# Fitting a nanobody to a helical face of TfoX

The site on competence protein TfoX poses a problem of mixed chemistry. Its largely helical surface sets leucine, phenylalanine and methionine among acidic and basic side chains, so a binder must cover nonpolar patches while accommodating the charges beside them. Here the binder is a 125-residue nanobody.

Target sequence, possibly a single domain: MKLSELPNIGKTLEQKLLNAGITSHEQLSETGAENTFLRLEIEDESACYNMLCALEGAIQGIRWHQLSKERKDELKEFLRLKRM

Starting nanobody: QVQLVETGGGLVQTGGSLRLSCKASGRGFIIDLMGWFRQAPGKERDFVAKIEWSNGSTTYADSVKGRFTISRDNASNMVYLLMNNLKPEDTAVYYCAALVEEKDSRGRGRWKVYWGQGTQVTVSS

Here is the predicted structure of the unmutated complex.
């Protein structure tokens, strides 16, 4: 299955993932949303909370709006602490 | 699971000093950074300082630069906050935080923020 066939991942984000060495849903899931985001951020200073949620939703197989409040809050806290 | 325990809070006069300590304990985690936040009555929890665990790089809120110093002891999983030249506006509950990497039950990497229960710092005029 192509990465762009996952929820929340379009062709642009797929290309960023491929460039960062993430080539499959299995690899994305094993790496995790936070570690994937940190790789993408190296070459994309516009990486943001919405991208982090998109990655997590793709891992879970759901649209990012369907992420639990608890998981969205965890990702927001992660990003806040990393970027302060 | 990680537990954070703060110590060192108390009552101090304006211009005084306090040193807060926080120990991270548990198993199966790698600390990425630790930091301090504070919350005054009726206000949101504000960033104070953080220290990156691997290289010791520090970041401070503008309001505490030059007065507060964060440091760590990697071997004991301790983080410290030395607070000098305290002002009444520093009065707050101070919370220790740790961002850690751990594995979930399926073996996936996951990052989680843990918080301590907080320690009261009161600066009298």
């Amino acid at each position: 299955m192509k990465l762009s066939e996952l929820p929340n991942i379009g062709k642009t984000l797929e290309q960023k993932l491929l460039n960062a060495g993430i080539t499959s849903h299995e690899q994305l899931s094993e790496t995790g949303a936070e570690n994937t985001f940190l790789r993408l951020e190296i070459e994309d200073e516009s990486a943001c909370y919405n991208m982090l949620c998109a990655l997590e939703g793709a891992i879970q197989g759901i649209r990012w709006h369907q992420l639990s409040k608890e998981r969205k809050d965890e990702l927001k806290e992660f990003l806040r602490l990393k970027r302060m | 699971q990680v537990q954070l325990v703060e110590t060192g809070g108390g009552l101090v006069q304006t211009g005084g000093s306090l040193r807060l300590s926080c120990k991270a304990s548990g198993r199966g985690f790698i600390i990425d950074l630790m930091g301090w936040f504070r919350q005054a009555p009726g206000k949101e929890r504000d960033f104070v300082a953080k220290i990156e665990w691997s290289n010791g790089s520090t970041t401070y809120a503008d309001s505490v630069k030059g007065r507060f110093t964060i440091s760590r002891d990697n071997a004991s999983n301790m983080v410290y906050l030395l607070m000098n030249n305290l002002k009444p506006e520093d009065t707050a509950v101070y919370y220790c935080a740790a961002l850690v990497e751990e594995k979930d039950s399926r073996g996936r990497g996951r990052w989680k923020v843990y918080w301590g229960q907080g320690t009261q710092v009161t600066v009298s005029s």

Numbering runs sequentially along each chain and follows no antibody scheme. All structures and binding outcomes here are predicted, and none is measured. Each variant is compared with the parent sequence, meaning the best design so far.

## 1. Position 111

When tryptophan 111 to phenylalanine goes into the binder, predicted affinity rises. This CDR3 tryptophan lies against target Glu34, Asn35, Leu38 and Phe78 and hydrogen bonds to Asn35. Phenylalanine gives up that bond and the Leu38 contact, keeps the other packing, and makes a backbone hydrogen bond to Glu34. The smaller ring may seat more comfortably, although binder Leu99 loses touch with target Leu81. Phe111 enters the parent sequence.

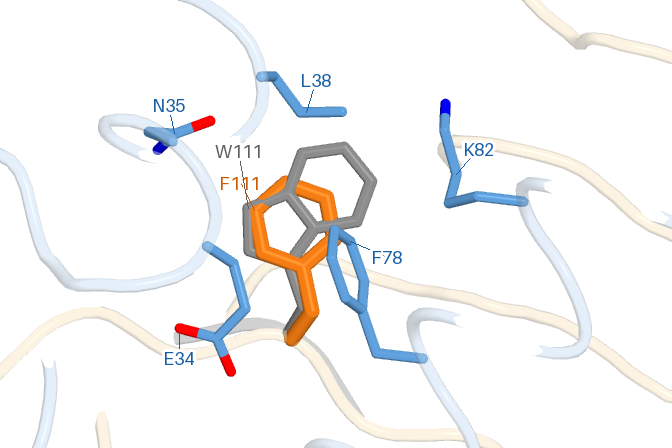
Tryptophan 111 to phenylalanine beside target Glu34, Asn35, Leu38 and Phe78, with the old side chain gray, the new one orange and target residues blue. These views use one predicted model apiece and draw its polar contacts as dashes; a bond that most other predictions lack is treated as absent in the text.

## 2. Position 52

Glutamate 52 to glutamine likely makes the binder neither tighter nor looser. The CDR2 glutamate forms a salt bridge with target Lys82, which the neutral amide only grazes. The bridge seems dispensable, perhaps because binder Asp32 also pairs with that lysine. The parent sequence stands.

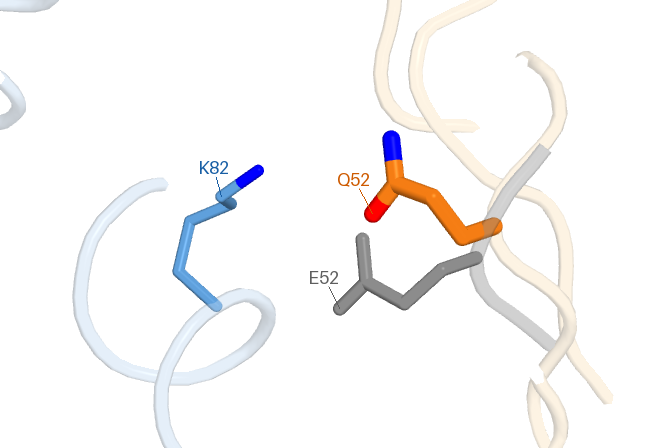
Glutamate 52 to glutamine near target Lys82.

## 3. Positions 50 and 113

Introduced together, lysine 50 to tyrosine and valine 113 to tyrosine are a large setback for predicted binding. In the parent sequence, CDR2 Lys50 hydrogen bonds to the backbone of target Leu81, Lys82 and Met84, while CDR3 Val113 rests on target Glu77 and Leu81. The variant cannot be placed reliably on the target, so its contacts are unknown. Lysine suits the exposed carbonyls at a helix end, and either bulky ring might crowd the interface, but the effects cannot be separated. Both edits are dropped.

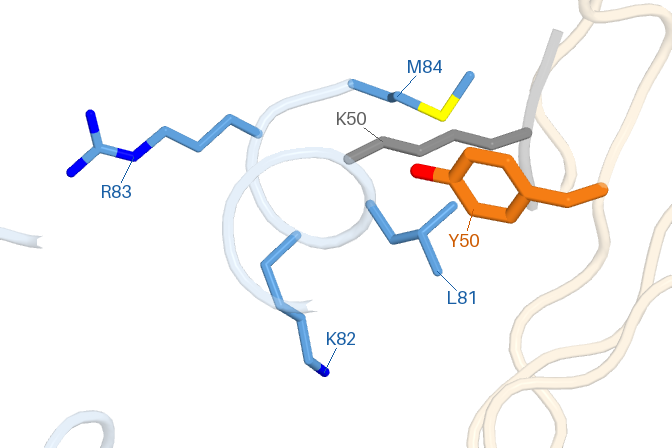
Lysine 50 to tyrosine, with target Leu81, Lys82, Arg83 and Met84.

## 4. Position 52

With glutamate 52 to asparagine in the binder, predicted affinity holds. The shorter amide loses the bridge to target Lys82 and finds no lasting partner, while binder Arg108 settles against target Ile59. Again the charge at 52 appears optional. The parent sequence keeps Glu52.

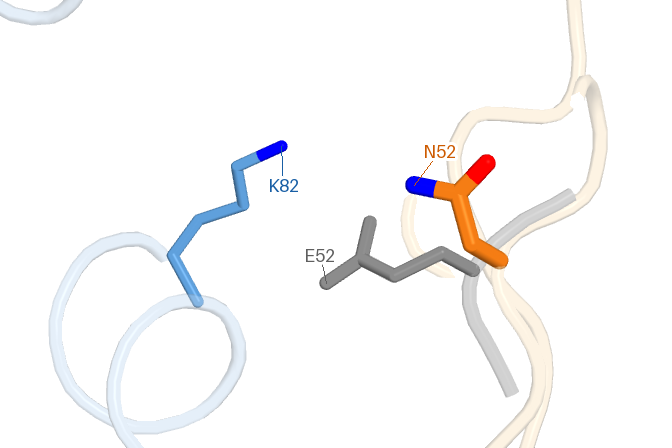
Asparagine replacing glutamate 52, with target Lys82.

## 5. Positions 108 and 113

Arginine 108 to tyrosine with valine 113 to threonine likely makes a tighter binder. Arg108 in CDR3 only skims target Ile59 and Gln60, whereas tyrosine lies on target Ser29 and Glu30 and hydrogen bonds to Glu26. Threonine, shaped like valine, preserves the packing on target Glu77 and Leu81. Binder Arg110 also gains a salt bridge to target Glu56 and rests against the like-charged Arg71. The contacts change more at 108, but neither edit is tested alone. Both are carried forward.

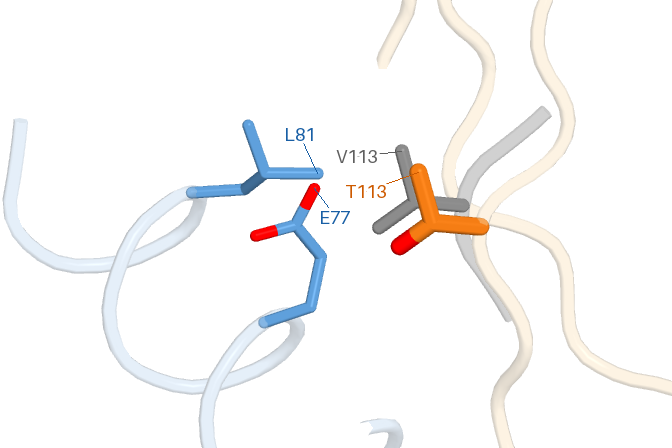
Valine 113 to threonine beside target Glu77 and Leu81.

## 6. Positions 101 and 108

In this binder, glutamate 101 to isoleucine with tyrosine 108 to arginine is a predicted setback. Isoleucine cannot make the hydrogen bond from CDR3 Glu101 to target Asn35 and holds no stable contact. Arginine gives up the tyrosine's contacts with target Glu26 and Glu30, merely brushing Ser29 and Ile59. Either loss could account for the decline, and neither edit is kept.

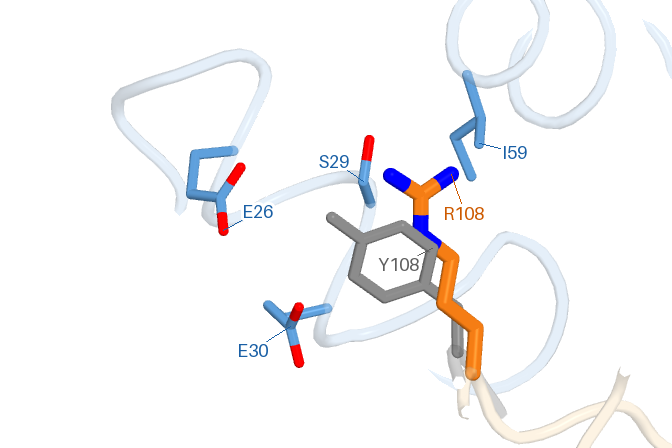
Tyrosine 108 to arginine among target Glu26, Ser29, Glu30 and Ile59.

## 7. Position 110

When arginine 110 to asparagine goes into the binder, predicted affinity falls. The CDR3 arginine bridges to target Glu56 and Glu74 while lying against Arg71. Asparagine, short and neutral, scarcely reaches target Glu34 and Arg71. The arginine's reach and charge apparently outweigh any repulsion, and a new hydrogen bond from binder Trp115 to target Glu77 does not compensate. Arg110 stays.

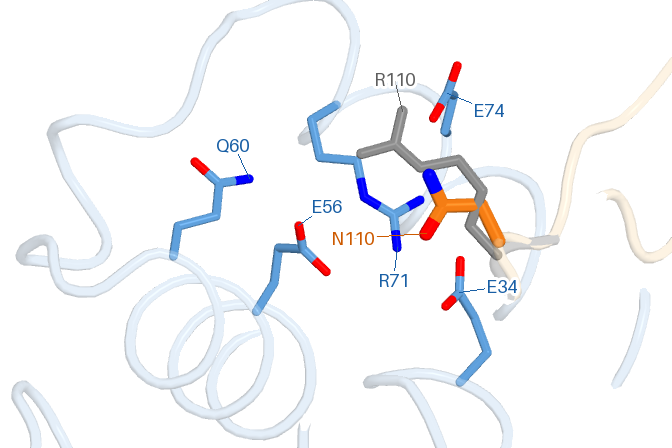
Arginine 110 to asparagine, with target Glu34, Glu56, Arg71 and Glu74.

## 8. Position 111

Phenylalanine 111 to tyrosine is expected to leave binding neither tighter nor looser. Tyrosine keeps the backbone bond to target Glu34 and the packing on Glu34, Asn35 and Phe78, and adds a hydrogen bond to Asn35. That bond may only repay the cost of taking a hydroxyl out of water. Phe111 remains.

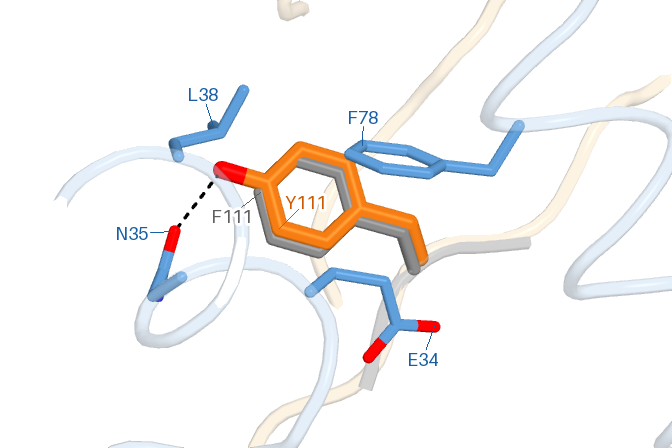
Phenylalanine 111 to tyrosine beside target Glu34, Asn35 and Phe78.

## 9. Position 33

Introduced into this binder, leucine 33 to arginine is a major setback for predicted binding. The CDR1 leucine makes a nonpolar contact with target Leu81. Arginine lies along target Leu81 and Lys82 and hydrogen bonds to their backbone, but puts a positive charge beside that lysine. Binder Lys50 and Glu52 lose their links to Lys82, and binder Tyr108 loses its bond to target Glu26 while gaining contact with Ile59. Repulsion and crowding plausibly outweigh the new contacts. Leu33 is retained.

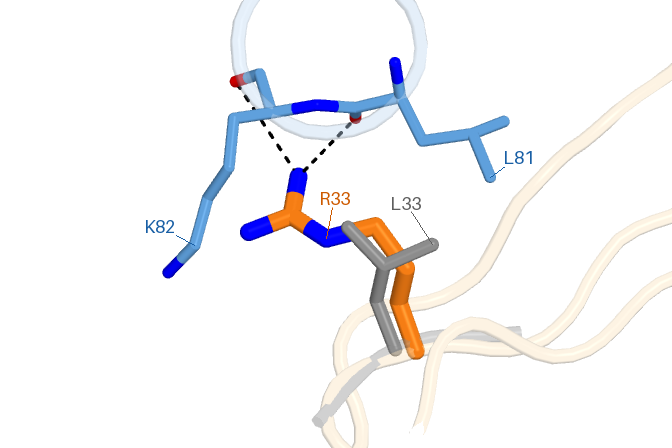
Leucine 33 to arginine against target Leu81 and Lys82.

## 10. Position 99

With leucine 99 to proline in the binder, predicted affinity falls sharply. In the parent sequence this CDR3 leucine spans target Phe78, Leu81 and Lys82, but proline reaches only Leu81. Farther along the loop, Tyr108 loses its bond to target Glu26 and Arg110 its bridge to target Glu56, though binder Trp115 bonds to target Glu77. Proline probably both strips nonpolar cover and distorts the base of the loop. The edit is dropped.

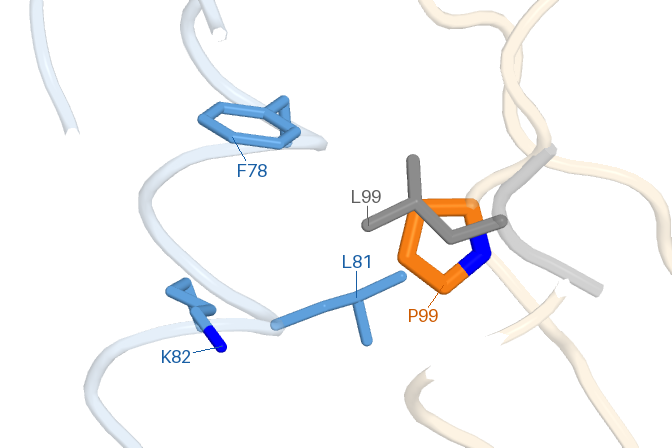
Leucine 99 to proline, with target Phe78, Leu81 and Lys82.

## 11. Positions 106 and 113

Arginine 106 to serine with threonine 113 to alanine likely leaves binding about where it was. CDR3 Arg106 hardly meets target Gln60, and serine makes no persistent contact. Alanine keeps the threonine's contact with target Glu77 but loses Leu81, while binder Trp115 gains a bond to Glu77. Both positions appear tolerant of small residues, unless the effects cancel. The parent sequence is unchanged.

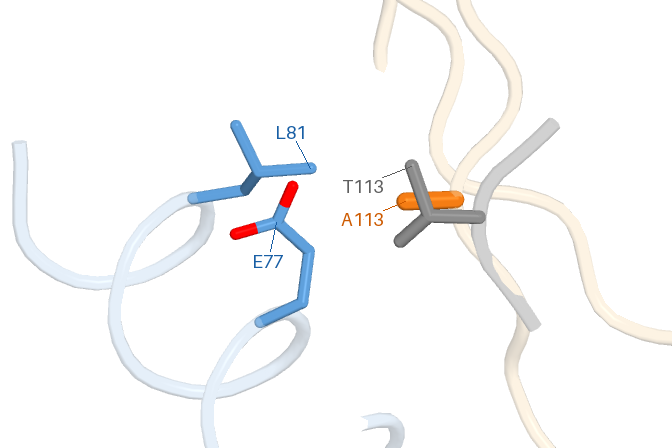
Threonine 113 to alanine near target Glu77 and Leu81.

## 12. Position 109

Introduced into this binder, glycine 109 to proline is an improvement for predicted binding. The CDR3 glycine only grazes target Gly32, whereas the proline ring sits against target Glu30 and Thr31. It adds contact surface and may also steady the loop in its bound shape. Pro109 joins the parent sequence.

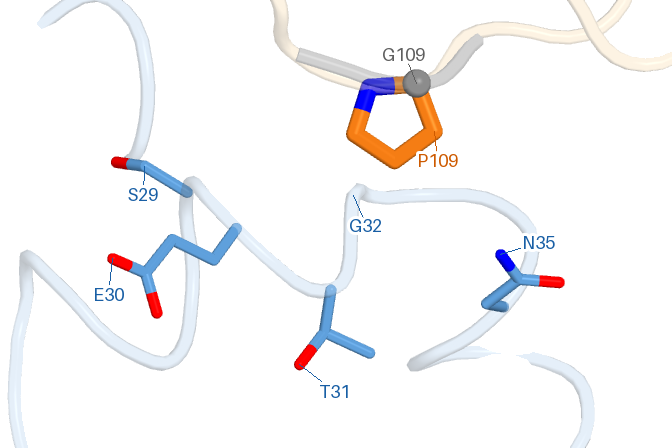
Glycine 109 to proline beside target Glu30, Thr31 and Gly32.

## 13. Positions 108 and 111

When tyrosine 108 to serine and phenylalanine 111 to tyrosine go in together, predicted affinity holds. Serine trades packing on target Ser29 and Glu30 for a hydrogen bond to the Ser29 backbone. Tyr111 keeps the phenylalanine's contacts and again bonds to target Asn35. Since that edit is neutral alone in variant 8, position 108 seems not to require a ring here. Neither edit is adopted.

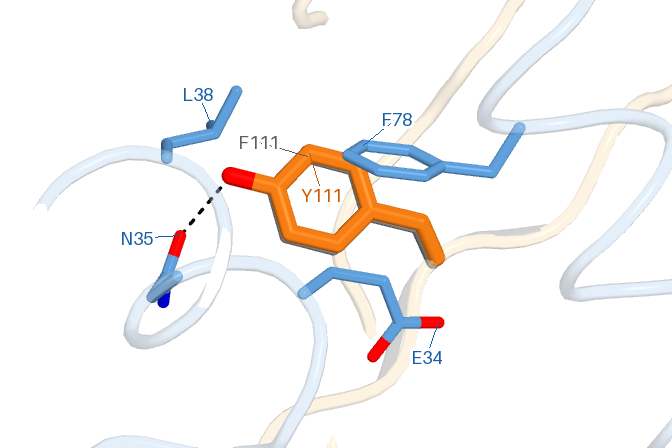
Phenylalanine 111 to tyrosine among target Glu34, Asn35, Leu38 and Phe78.

## 14. Positions 52 and 111

Glutamate 52 to methionine with phenylalanine 111 to alanine likely makes a looser binder. Methionine loses the bridge to target Lys82 and only brushes it. Alanine retains the backbone bond and contacts target Glu34 and Phe78, but no longer covers Asn35. Binder Trp115 gains a bond to target Glu77. Earlier tolerance at 52 makes the missing ring the likelier cause, though methionine is untested alone. Both edits are dropped.

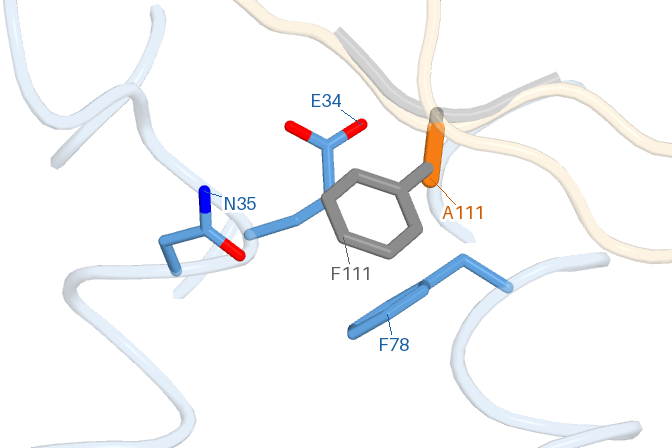
Phenylalanine 111 to alanine, with target Glu34, Asn35 and Phe78.

## 15. Positions 108 and 111

In this binder, tyrosine 108 to lysine with phenylalanine 111 to glutamine is a severe predicted setback. Lysine keeps contact with target Ser29 but loses Glu30. Glutamine retains the backbone bond and contacts with target Glu34 and Phe78, and replaces packing on Asn35 with a hydrogen bond. Binder Phe37 also leaves target Leu81, and binder Pro109 leaves target Thr31. An amide may be a poor substitute for a ring beside Phe78, but the lysine could share responsibility. The parent sequence stands.

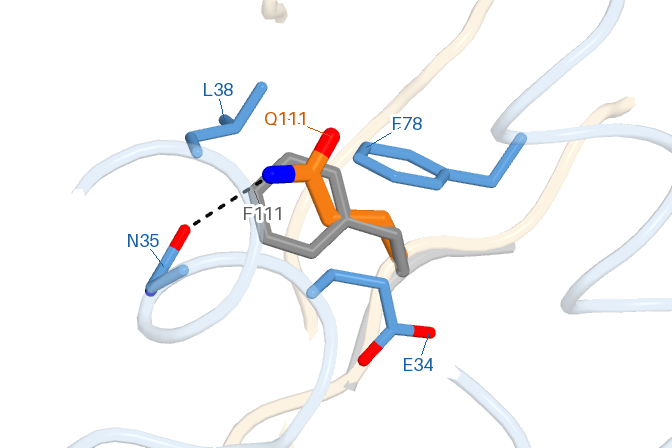
Phenylalanine 111 to glutamine beside target Glu34, Asn35 and Phe78.

## 16. Positions 108 and 109

With tyrosine 108 to tryptophan and proline 109 to glycine in the binder, predicted affinity falls. Tryptophan stays on target Ser29 but swaps Glu30 for Ile59. Glycine loses the proline's packing on target Glu30 and Thr31, leaving only faint contacts nearby. Undoing the gain of variant 12 could explain this, so the tryptophan's own effect is unclear. Neither edit is kept.

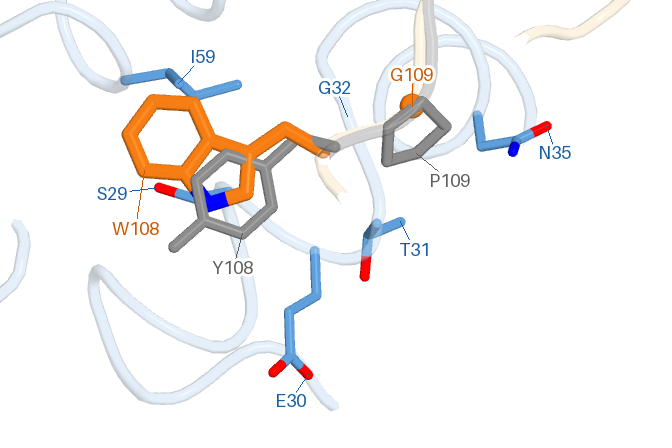
Proline 109 to glycine and tyrosine 108 to tryptophan, with target Ser29, Glu30, Thr31 and Ile59.

## 17. Position 32

Aspartate 32 to glutamate likely makes the binder neither tighter nor looser. Both acids reach from CDR1 to form a salt bridge with target Lys82, and in the variant binder Leu33 also touches that lysine. Its flexible side chain probably accommodates either length. Asp32 stays.

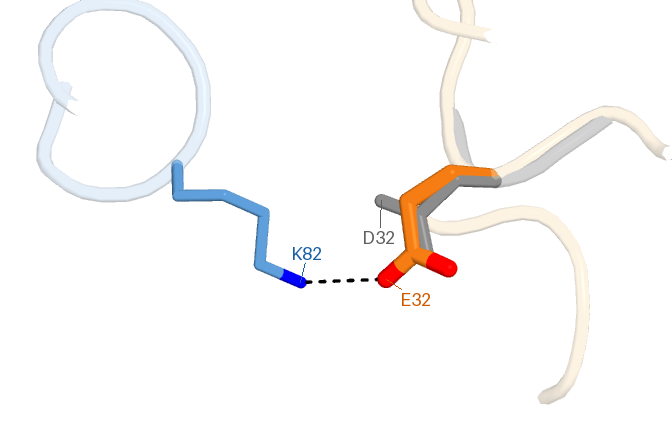
Aspartate 32 to glutamate beside target Lys82.

## The resulting design

The best design overall is variant 12, which carries Tyr108, Pro109, Phe111 and Thr113. It is predicted to bind far better than the starting nanobody, with a confidently modelled interface.

Final sequence: QVQLVETGGGLVQTGGSLRLSCKASGRGFIIDLMGWFRQAPGKERDFVAKIEWSNGSTTYADSVKGRFTISRDNASNMVYLLMNNLKPEDTAVYYCAALVEEKDSRGYPRFKTYWGQGTQVTVSS

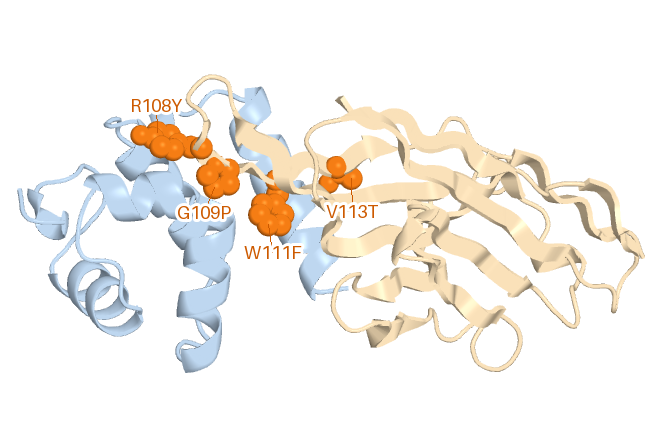
The final complex, with the target pale blue, the binder pale orange and side chains that differ from the start as orange spheres.

## What this target wants

The predictions favor nonpolar cover over target Phe78, Leu81 and Met84. The binder supplies it with Leu33, Leu99, the unedited framework residues Phe37 and Phe47, and phenylalanine or tyrosine at 111, which also covers target Glu34 and Asn35. Proline is favored at 109, against target Glu30 and Thr31.

Around this core, the models favor arginine over asparagine at 110, although its salt bridges are absent from the final model. They accept either acid at 32, facing target Lys82. Binder Lys50 and Glu101 make hydrogen bonds that seem worth keeping, but each is edited only in a pair. There appears to be latitude for an amide at 52, tyrosine or serine at 108, and small residues at 106 and 113.

The predictions disfavor arginine at 33, proline at 99 and the pair of tyrosines at 50 and 113. Less certainly, they also disfavor a basic residue at 108 and removal of the ring at 111. An extra hydrogen bond does not reliably raise predicted affinity here, while designs that preserve the nonpolar packing generally fare better.